The target, a DUF982 domain-containing protein from Phyllobacteriaceae (possibly just one domain of it), had this sequence: MTAKAFSRPIFVKDEDQTIREIACITDALEFLTKWPENRRGPIHNTAVRACQAAREGRLTVDGARNAFAGFARSVRIREAGPVSVEPWMITPKRGRMPI

The starting design, a 94-residue minibinder, had this one: SLSRAEIFFEYMVKYLVSLGISEDEAKRIARKIVSESYFGVSEEELEKMSDEDLREFARGIIEEYLEEFHEKYGSGDPEEFIEFLDEKFEELEQ

Modelled complex:
Amino acid sequence: MTAKAFSRPIFVKDEDQTIREIACITDALEFLTKWPENRRGPIHNTAVRACQAAREGRLTVDGARNAFAGFARSVRIREAGPVSVEPWMITPKRGRMPI
Amino acid sequence: SLSRAEIFFEYMVKYLVSLGISEDEAKRIARKIVSESYFGVSEEELEKMSDEDLREFARGIIEEYLEEFHEKYGSGDPEEFIEFLDEKFEELEQ
């Protein structure tokens, strides 16, 4: 059975500070299954169910990717990509007339 | 009182507005994101989340879209972000 690949991988920091690549539904479920039970909350459970639904064709792979990303960000393990990104998408502060 | 699902939606709209998106567009986009057929977030799961859980989850989802937009186009303005999301969601509707 072929794992459903994410359109873009998600990089997360593991407990030992290792960067782990989550590139498909199978990777996401493996990571979520290893998450300590005493730290599993409703966001973790949502990510599990979304990934299971996508594996079964009841949800898009992109939808499951979003749920996993939401989980990873909520527990602060989401690694930023190699490009520095401002937290907002509007005009850079430099290069505009002084406010 | 609002259900947890309505509160989740409101947090998502609020965050989108904070990025410079009009309220009407933010509501339109947030509805597409929270659609069960697209995203799969059930009301049962949302009912188990605290206000902080809802806020962090909604923000995390939007931040992931924003990172994708920036990786593809560099930087842009709110209208360009909305066009990116609309194009992505139209592909999923097909």

The target site was mostly helical. It combined a largely nonpolar patch (P42, I43, T46, A67, A69, G70) with polar N66 and an arginine-rich border (R8, R49, R65, R73, R78). The binder's fourth helix lay across it, placing F57 on the patch, Y65 at target N66, and E63, E64, E67, E68 and E71 against arginines. From the binder's third helix, E45 reached target T46 and R49.

All structures were computed, and whether a swap helped or hurt binding was a prediction that no experiment checked. Each round was built on the running best and compared with it.

## Round 1: E64W

E64W ranked far lower than the starting design. Binder E64 had formed salt bridges with target R8, R65, R73 and R78 while resting against A69. With tryptophan, the binder could not be placed reliably. A bulky, neutral ring was probably a poor substitute for a carboxylate among so many positive charges.

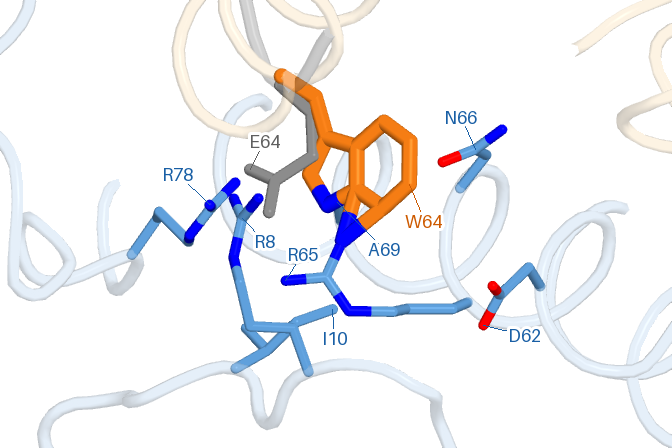
E64W near target R8, R65 and R78, with the old side chain in gray, the new one in orange and target residues in blue. Here and below, any dashes link polar atoms that lie close in one sampled model; the text goes by what most predictions agree on, which may be fewer bonds.

## Round 2: E45D/E64V

E45D/E64V ranked worse, and its binding mode was uncertain. Binder E45 had hydrogen-bonded to target T46 and formed a salt bridge with R49. Aspartate kept the charge on a shorter arm, while valine removed the charge facing the arginine cluster. Either swap could have contributed.

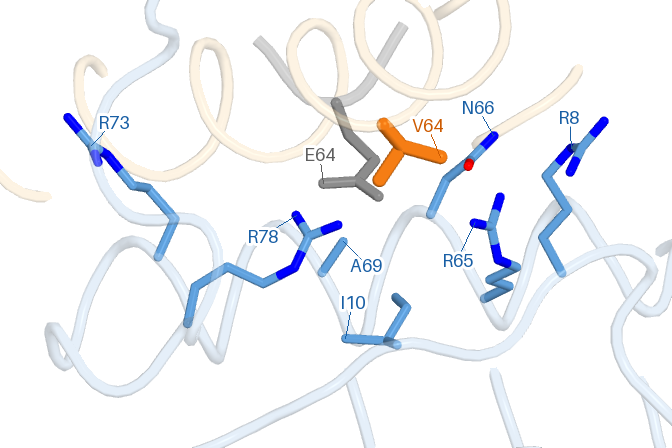
E64V among target R8, R65, R73 and R78.

## Round 3: F57I/D77V

The calculation strongly disfavored F57I/D77V. Binder F57 had covered target I43, T46, A67 and G70, whereas D77, in a loop, had only grazed M89. The variant gave no dependable pose. Isoleucine may have covered the patch less well than a broad aromatic ring, but its effect could not be separated from that of D77V.

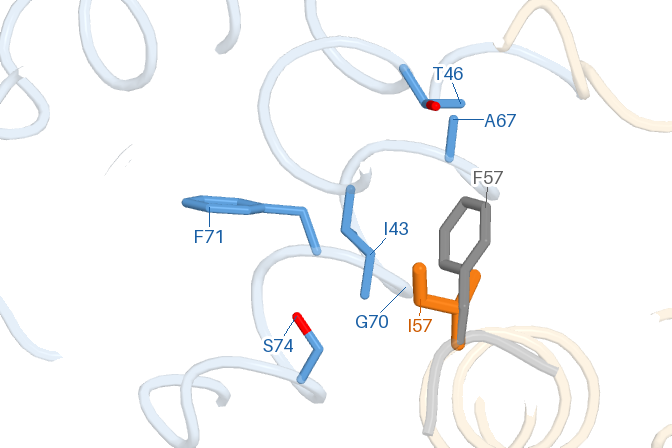
F57I near target I43, T46, A67 and G70, with the variant superposed on the earlier design's pose.

## Round 4: G60Q

G60Q was predicted to be severely damaging. Binder G60, in the fourth helix, had made only slight contact with target G70 and R73, yet glutamine left the docking unresolved. Glycine lets helices approach closely, so the likely problem was a lack of room for the new side chain.

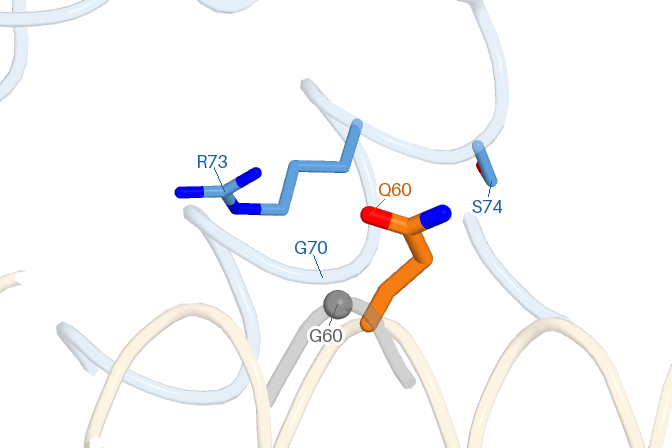
G60Q beside target G70, R73 and S74.

## Round 5: E64Y

E64Y ranked much worse, and no trustworthy complex emerged. Tyrosine can hydrogen-bond through its hydroxyl, but it lacks the charge behind E64's salt bridges to the target arginines. As with tryptophan, an aromatic ring appeared unsuited to this spot.

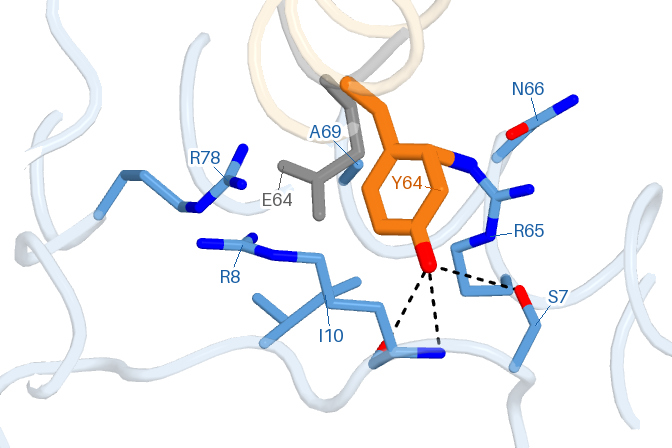
E64Y near target R8, R65, N66 and R78.

## Round 6: F39I

F39I was predicted to be advantageous and became the running best. In this binder loop, phenylalanine had brushed target L59, while isoleucine lay lightly against G63, N66 and A67. The backbone of binder Y38 gained a hydrogen bond to target N66. Binder E45 traded its hydrogen bond to target T46 for packing there, and stopped packing against R49 while keeping the salt bridge. The smaller side chain may have let the loop settle more snugly.

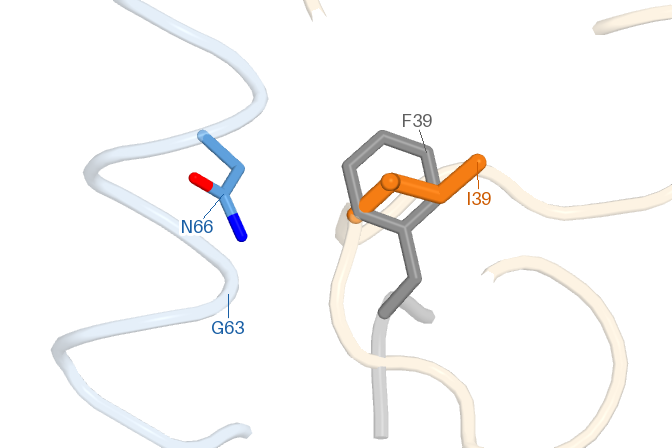
F39I near target G63 and N66, with the previous binder superposed on the new pose.

## Round 7: I61R

The predicted effect of I61R was strongly negative. Binder I61 had been only just in contact with target N66, and with arginine the binder found no convincing position. A long, positive side chain may have crowded the interface or been repelled by the target's own arginines.

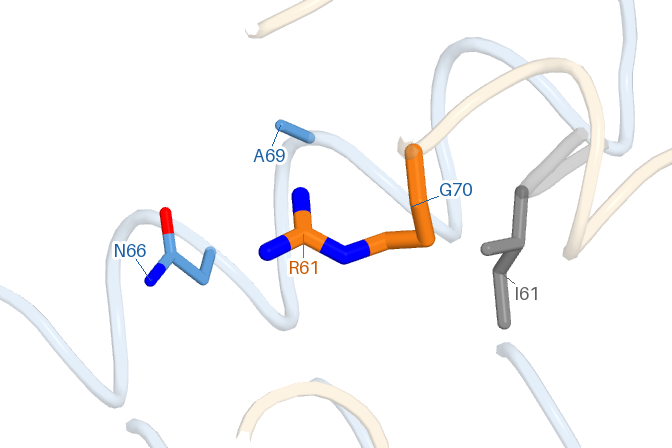
I61R near target N66, A69 and G70.

## Round 8: E45K/L92D

E45K/L92D ranked far below the running best, with no reliable placement. Binder E45 had rested on target T46 and paired with R49, so lysine would have turned attraction into repulsion. Binder L92 had no lasting target contact, but aspartate could have unsettled the fifth helix. The two effects remained entangled.

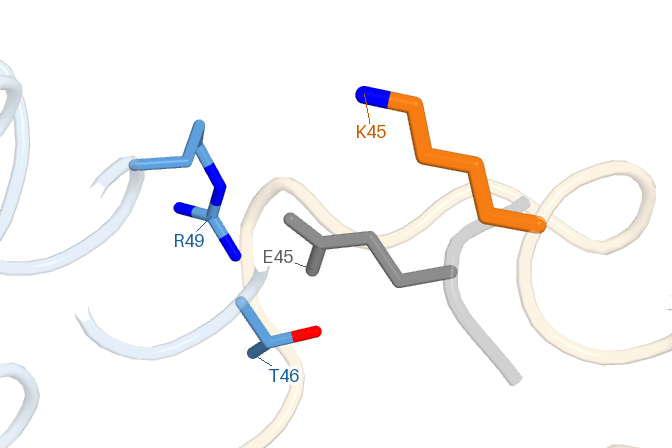
E45K beside target T46 and R49, with the variant superposed on the earlier design's pose.

## Round 9: Y65N

Y65N was disfavored by the calculation. Asparagine still hydrogen-bonded to target N66, as tyrosine had, but the pose moved. Binder I61 gained packing against N66, while the backbone hydrogen bonds from binder Y38 to target N66 and binder G40 to target R49 disappeared, as did binder E68's packing against target R8. Tyrosine's bulk may have helped hold the wider arrangement in place.

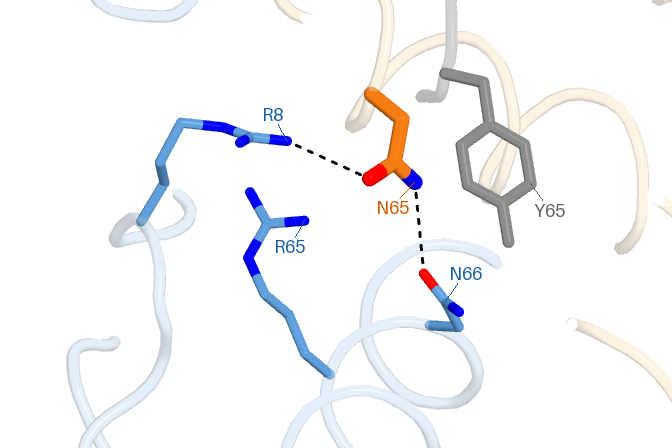
Y65N near target R8, R65 and N66.

## Round 10: D77S

D77S ranked higher and was carried forward alongside F39I. The binder's loop aspartate had no consistent target contact by then, and serine merely skimmed target I90. So slight a contact did not explain the gain.

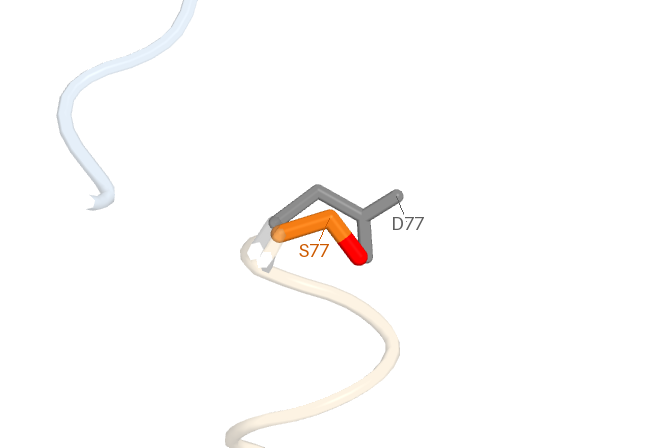
D77S, with the previous binder superposed on the new pose and no target residue near enough to draw.

## Round 11: D53W

D53W was predicted to be damaging. Both old and new residues, in the binder's fourth helix, lay against target I43, but binder F57 lost I43 and picked up N66. Binder M49 left target P42, and binder E56 left target S74. Binder E45 recovered its hydrogen bond to target T46 and its packing against R49, apparently without compensating. The large ring probably displaced neighbors that already covered the patch.

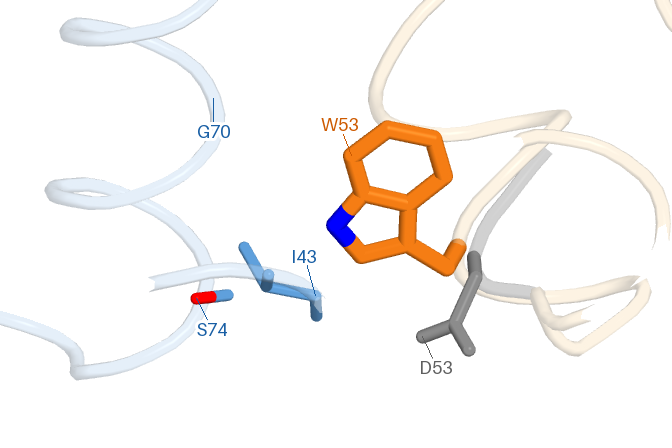
D53W near target I43, G70 and S74, with the previous binder superposed on the new pose.

## Round 12: G40P/D53N

G40P/D53N ranked far worse. The backbone of binder G40 had hydrogen-bonded to target R49, whereas proline leaned on L59, and binder N53 kept aspartate's contact with target I43. In the altered pose, binder E45 gained a hydrogen bond to target T46. Lost were binder E36's salt bridge to target R49, Y38's backbone bond to target N66 and E56's contact with target S74. Proline may have distorted the loop, though this pair alone could not establish that.

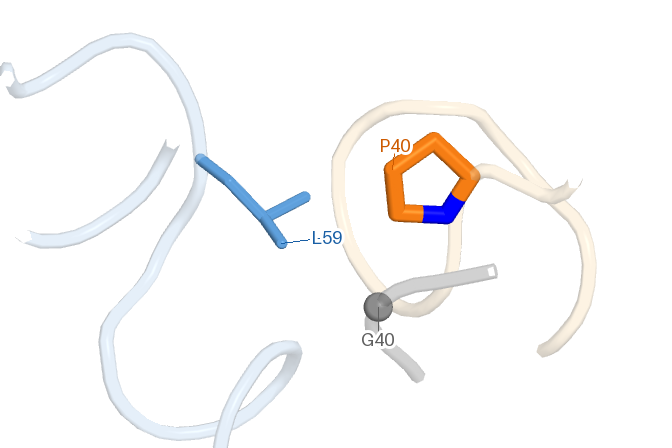
G40P beside target L59, with the previous binder superposed on the new pose.

## Round 13: E87R

The calculation favored E87R, which joined F39I and D77S in the running best. Neither glutamate nor arginine at this position in the binder's fifth helix made steady contact with the target. The pose shifted, but no direct interaction accounted for the improvement.

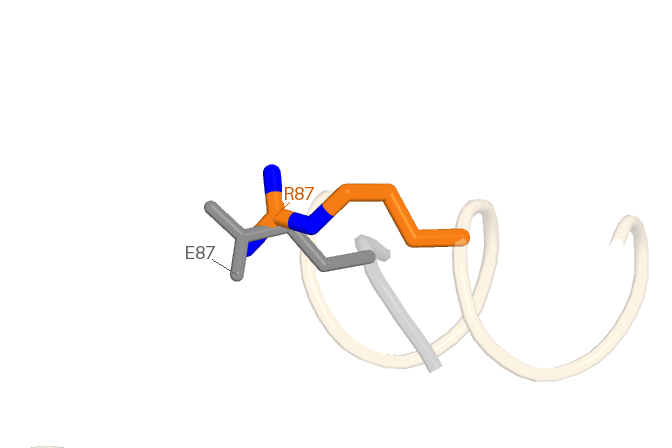
E87R, with no target residue near enough to draw.

## Round 14: G40P

G40P alone ranked much lower. Proline lay against target A50 and L59 in place of glycine's backbone hydrogen bond to R49. The binder moved, gaining packing between its E64 and target R65 but losing backbone bonds from its S37 to target T60 and its Y38 to target N66. Proline was therefore sufficient for a large predicted loss, probably because its ring restricted a loop that needed glycine's freedom.

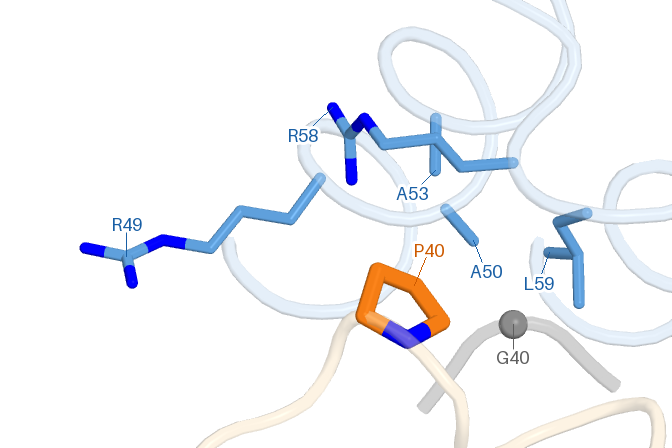
G40P near target R49, A50 and L59, with the previous binder superposed on the new pose.

## Round 15: E45R/E63W

E45R/E63W was predicted to be highly damaging, and its docking was uncertain. Binder E45 had formed a salt bridge with target R49, and binder E63 had both lain against and paired with target R73. One swap reversed a complementary charge and the other removed one, so either offered a plausible cause.

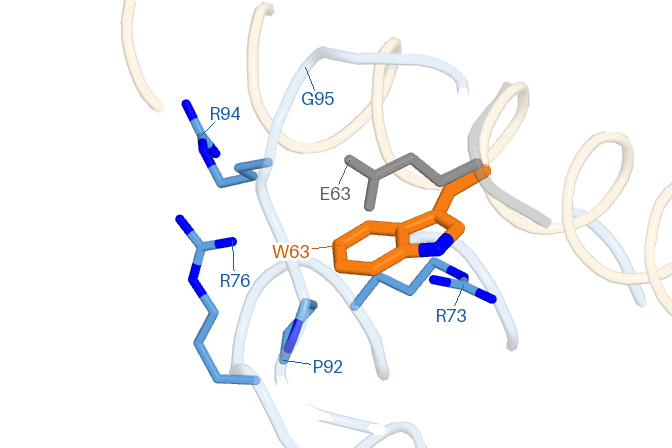
E63W near target R73, R76 and R94, with the variant superposed on the earlier design's pose.

## Round 16: Y38F/E68K

For Y38F/E68K, the predicted effect was sharply negative, with no credible pose. Binder Y38 had bonded to target N66 through its backbone, which phenylalanine could in principle also do. Binder E68 had leaned against target R8 in a salt bridge. Charge reversal there was the likelier cause, although neither swap was tried alone.

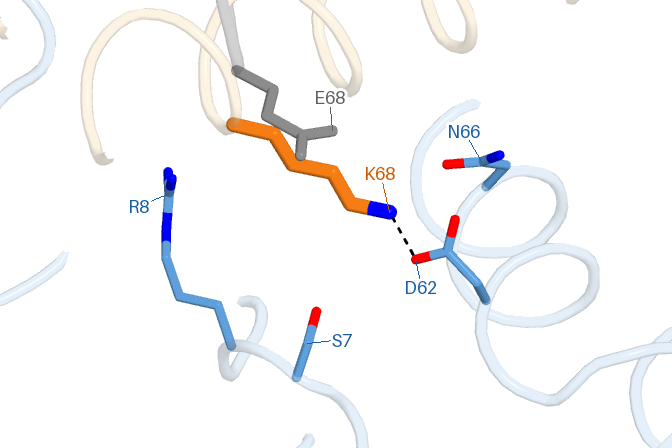
E68K near target R8, D62 and N66.

## Round 17: E64D

E64D was strongly disfavored. Aspartate kept the salt bridges to target R65, R73 and R78 and added a backbone hydrogen bond with R8, but lost the contact with A69. The pose changed, and binder E67 gained a salt bridge to target R8. Meanwhile, the binder's S37 and Y38 lost their backbone bonds to target T60 and N66, and its E63 stopped packing against target R73. With the neutral swaps tried earlier, this suggested that position 64 needed glutamate's length as well as its charge.

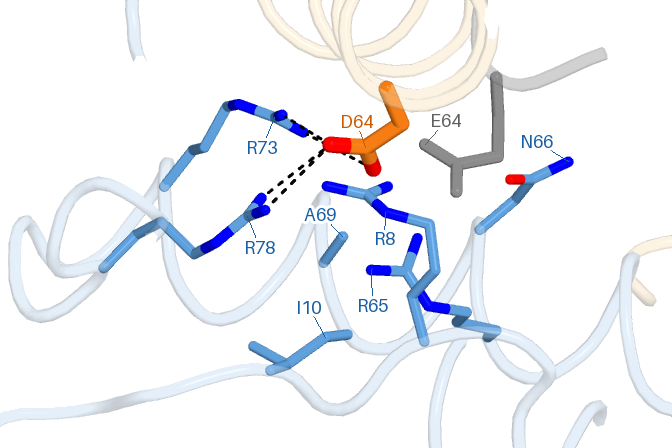
E64D among target R8, R65, A69, R73 and R78.

## Round 18: L19K/S37G

L19K/S37G ranked better, and both swaps were kept. Position 19, in the binder's first helix, had no steady target contact before or after. Glycine at binder position 37 gave up serine's backbone hydrogen bond to target T60, and the pose shifted. Extra loop flexibility may have helped, but the contacts did not explain the gain, and neither swap could be credited alone.

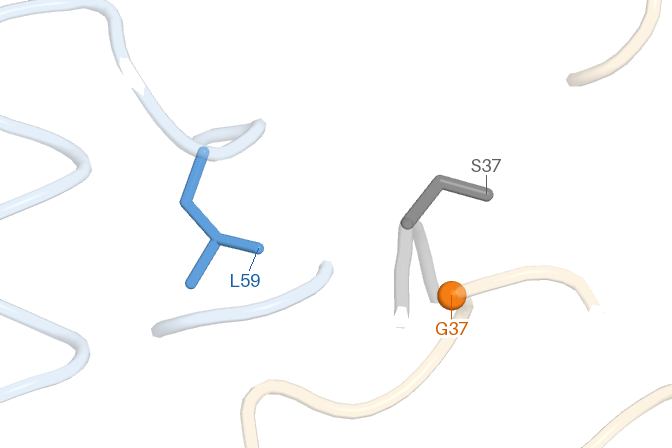
S37G near target L59.

## The resulting design

The best design overall carried L19K/S37G/F39I/D77S/E87R. It ranked far above the start and had a confidently predicted interface.

Its sequence was: SLSRAEIFFEYMVKYLVSKGISEDEAKRIARKIVSEGYIGVSEEELEKMSDEDLREFARGIIEEYLEEFHEKYGSGSPEEFIEFLDRKFEELEQ

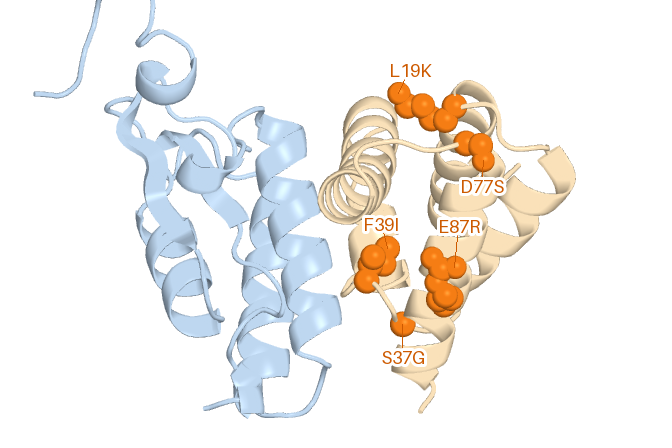
The whole final complex, with the target in pale blue, the binder in pale orange and side chains that differ from the start as orange spheres.

## What this target wanted

The predictions favored an acidic binder face against the target's arginines. Binder E64, paired with target R8, R65, R73 and R78, was the clearest case, since tryptophan, tyrosine and even aspartate were each strongly disfavored. Binder E45 met target R49, E56 met R76, E63 met R73, and E68 and E71 met R8. Changes at binder positions 45, 63 and 68 ranked lower only as parts of pairs, so the case for glutamate there was less direct.

Over the nonpolar patch, the favored design kept binder F57 against target I43, A67 and G70, flanked by V41, K48, M49 and D53. Nearby, the calculation preferred glycine to glutamine at binder position 60, isoleucine to arginine at 61, and tyrosine to asparagine at 65, facing target N66.

In the binder loop, the predictions favored compact, hydrophobic I39 and flexible G40. Backbone hydrogen bonds joined Y38 to target N66, and G40 to target R49 and G63. The gains from D77S, E87R and L19K/S37G had no clear explanation in contacts. On these predictions, the things to avoid were proline at binder position 40, added bulk at 53 or 60, any of the tested departures from glutamate at 64 and, more tentatively, new positive charge facing the target's arginines.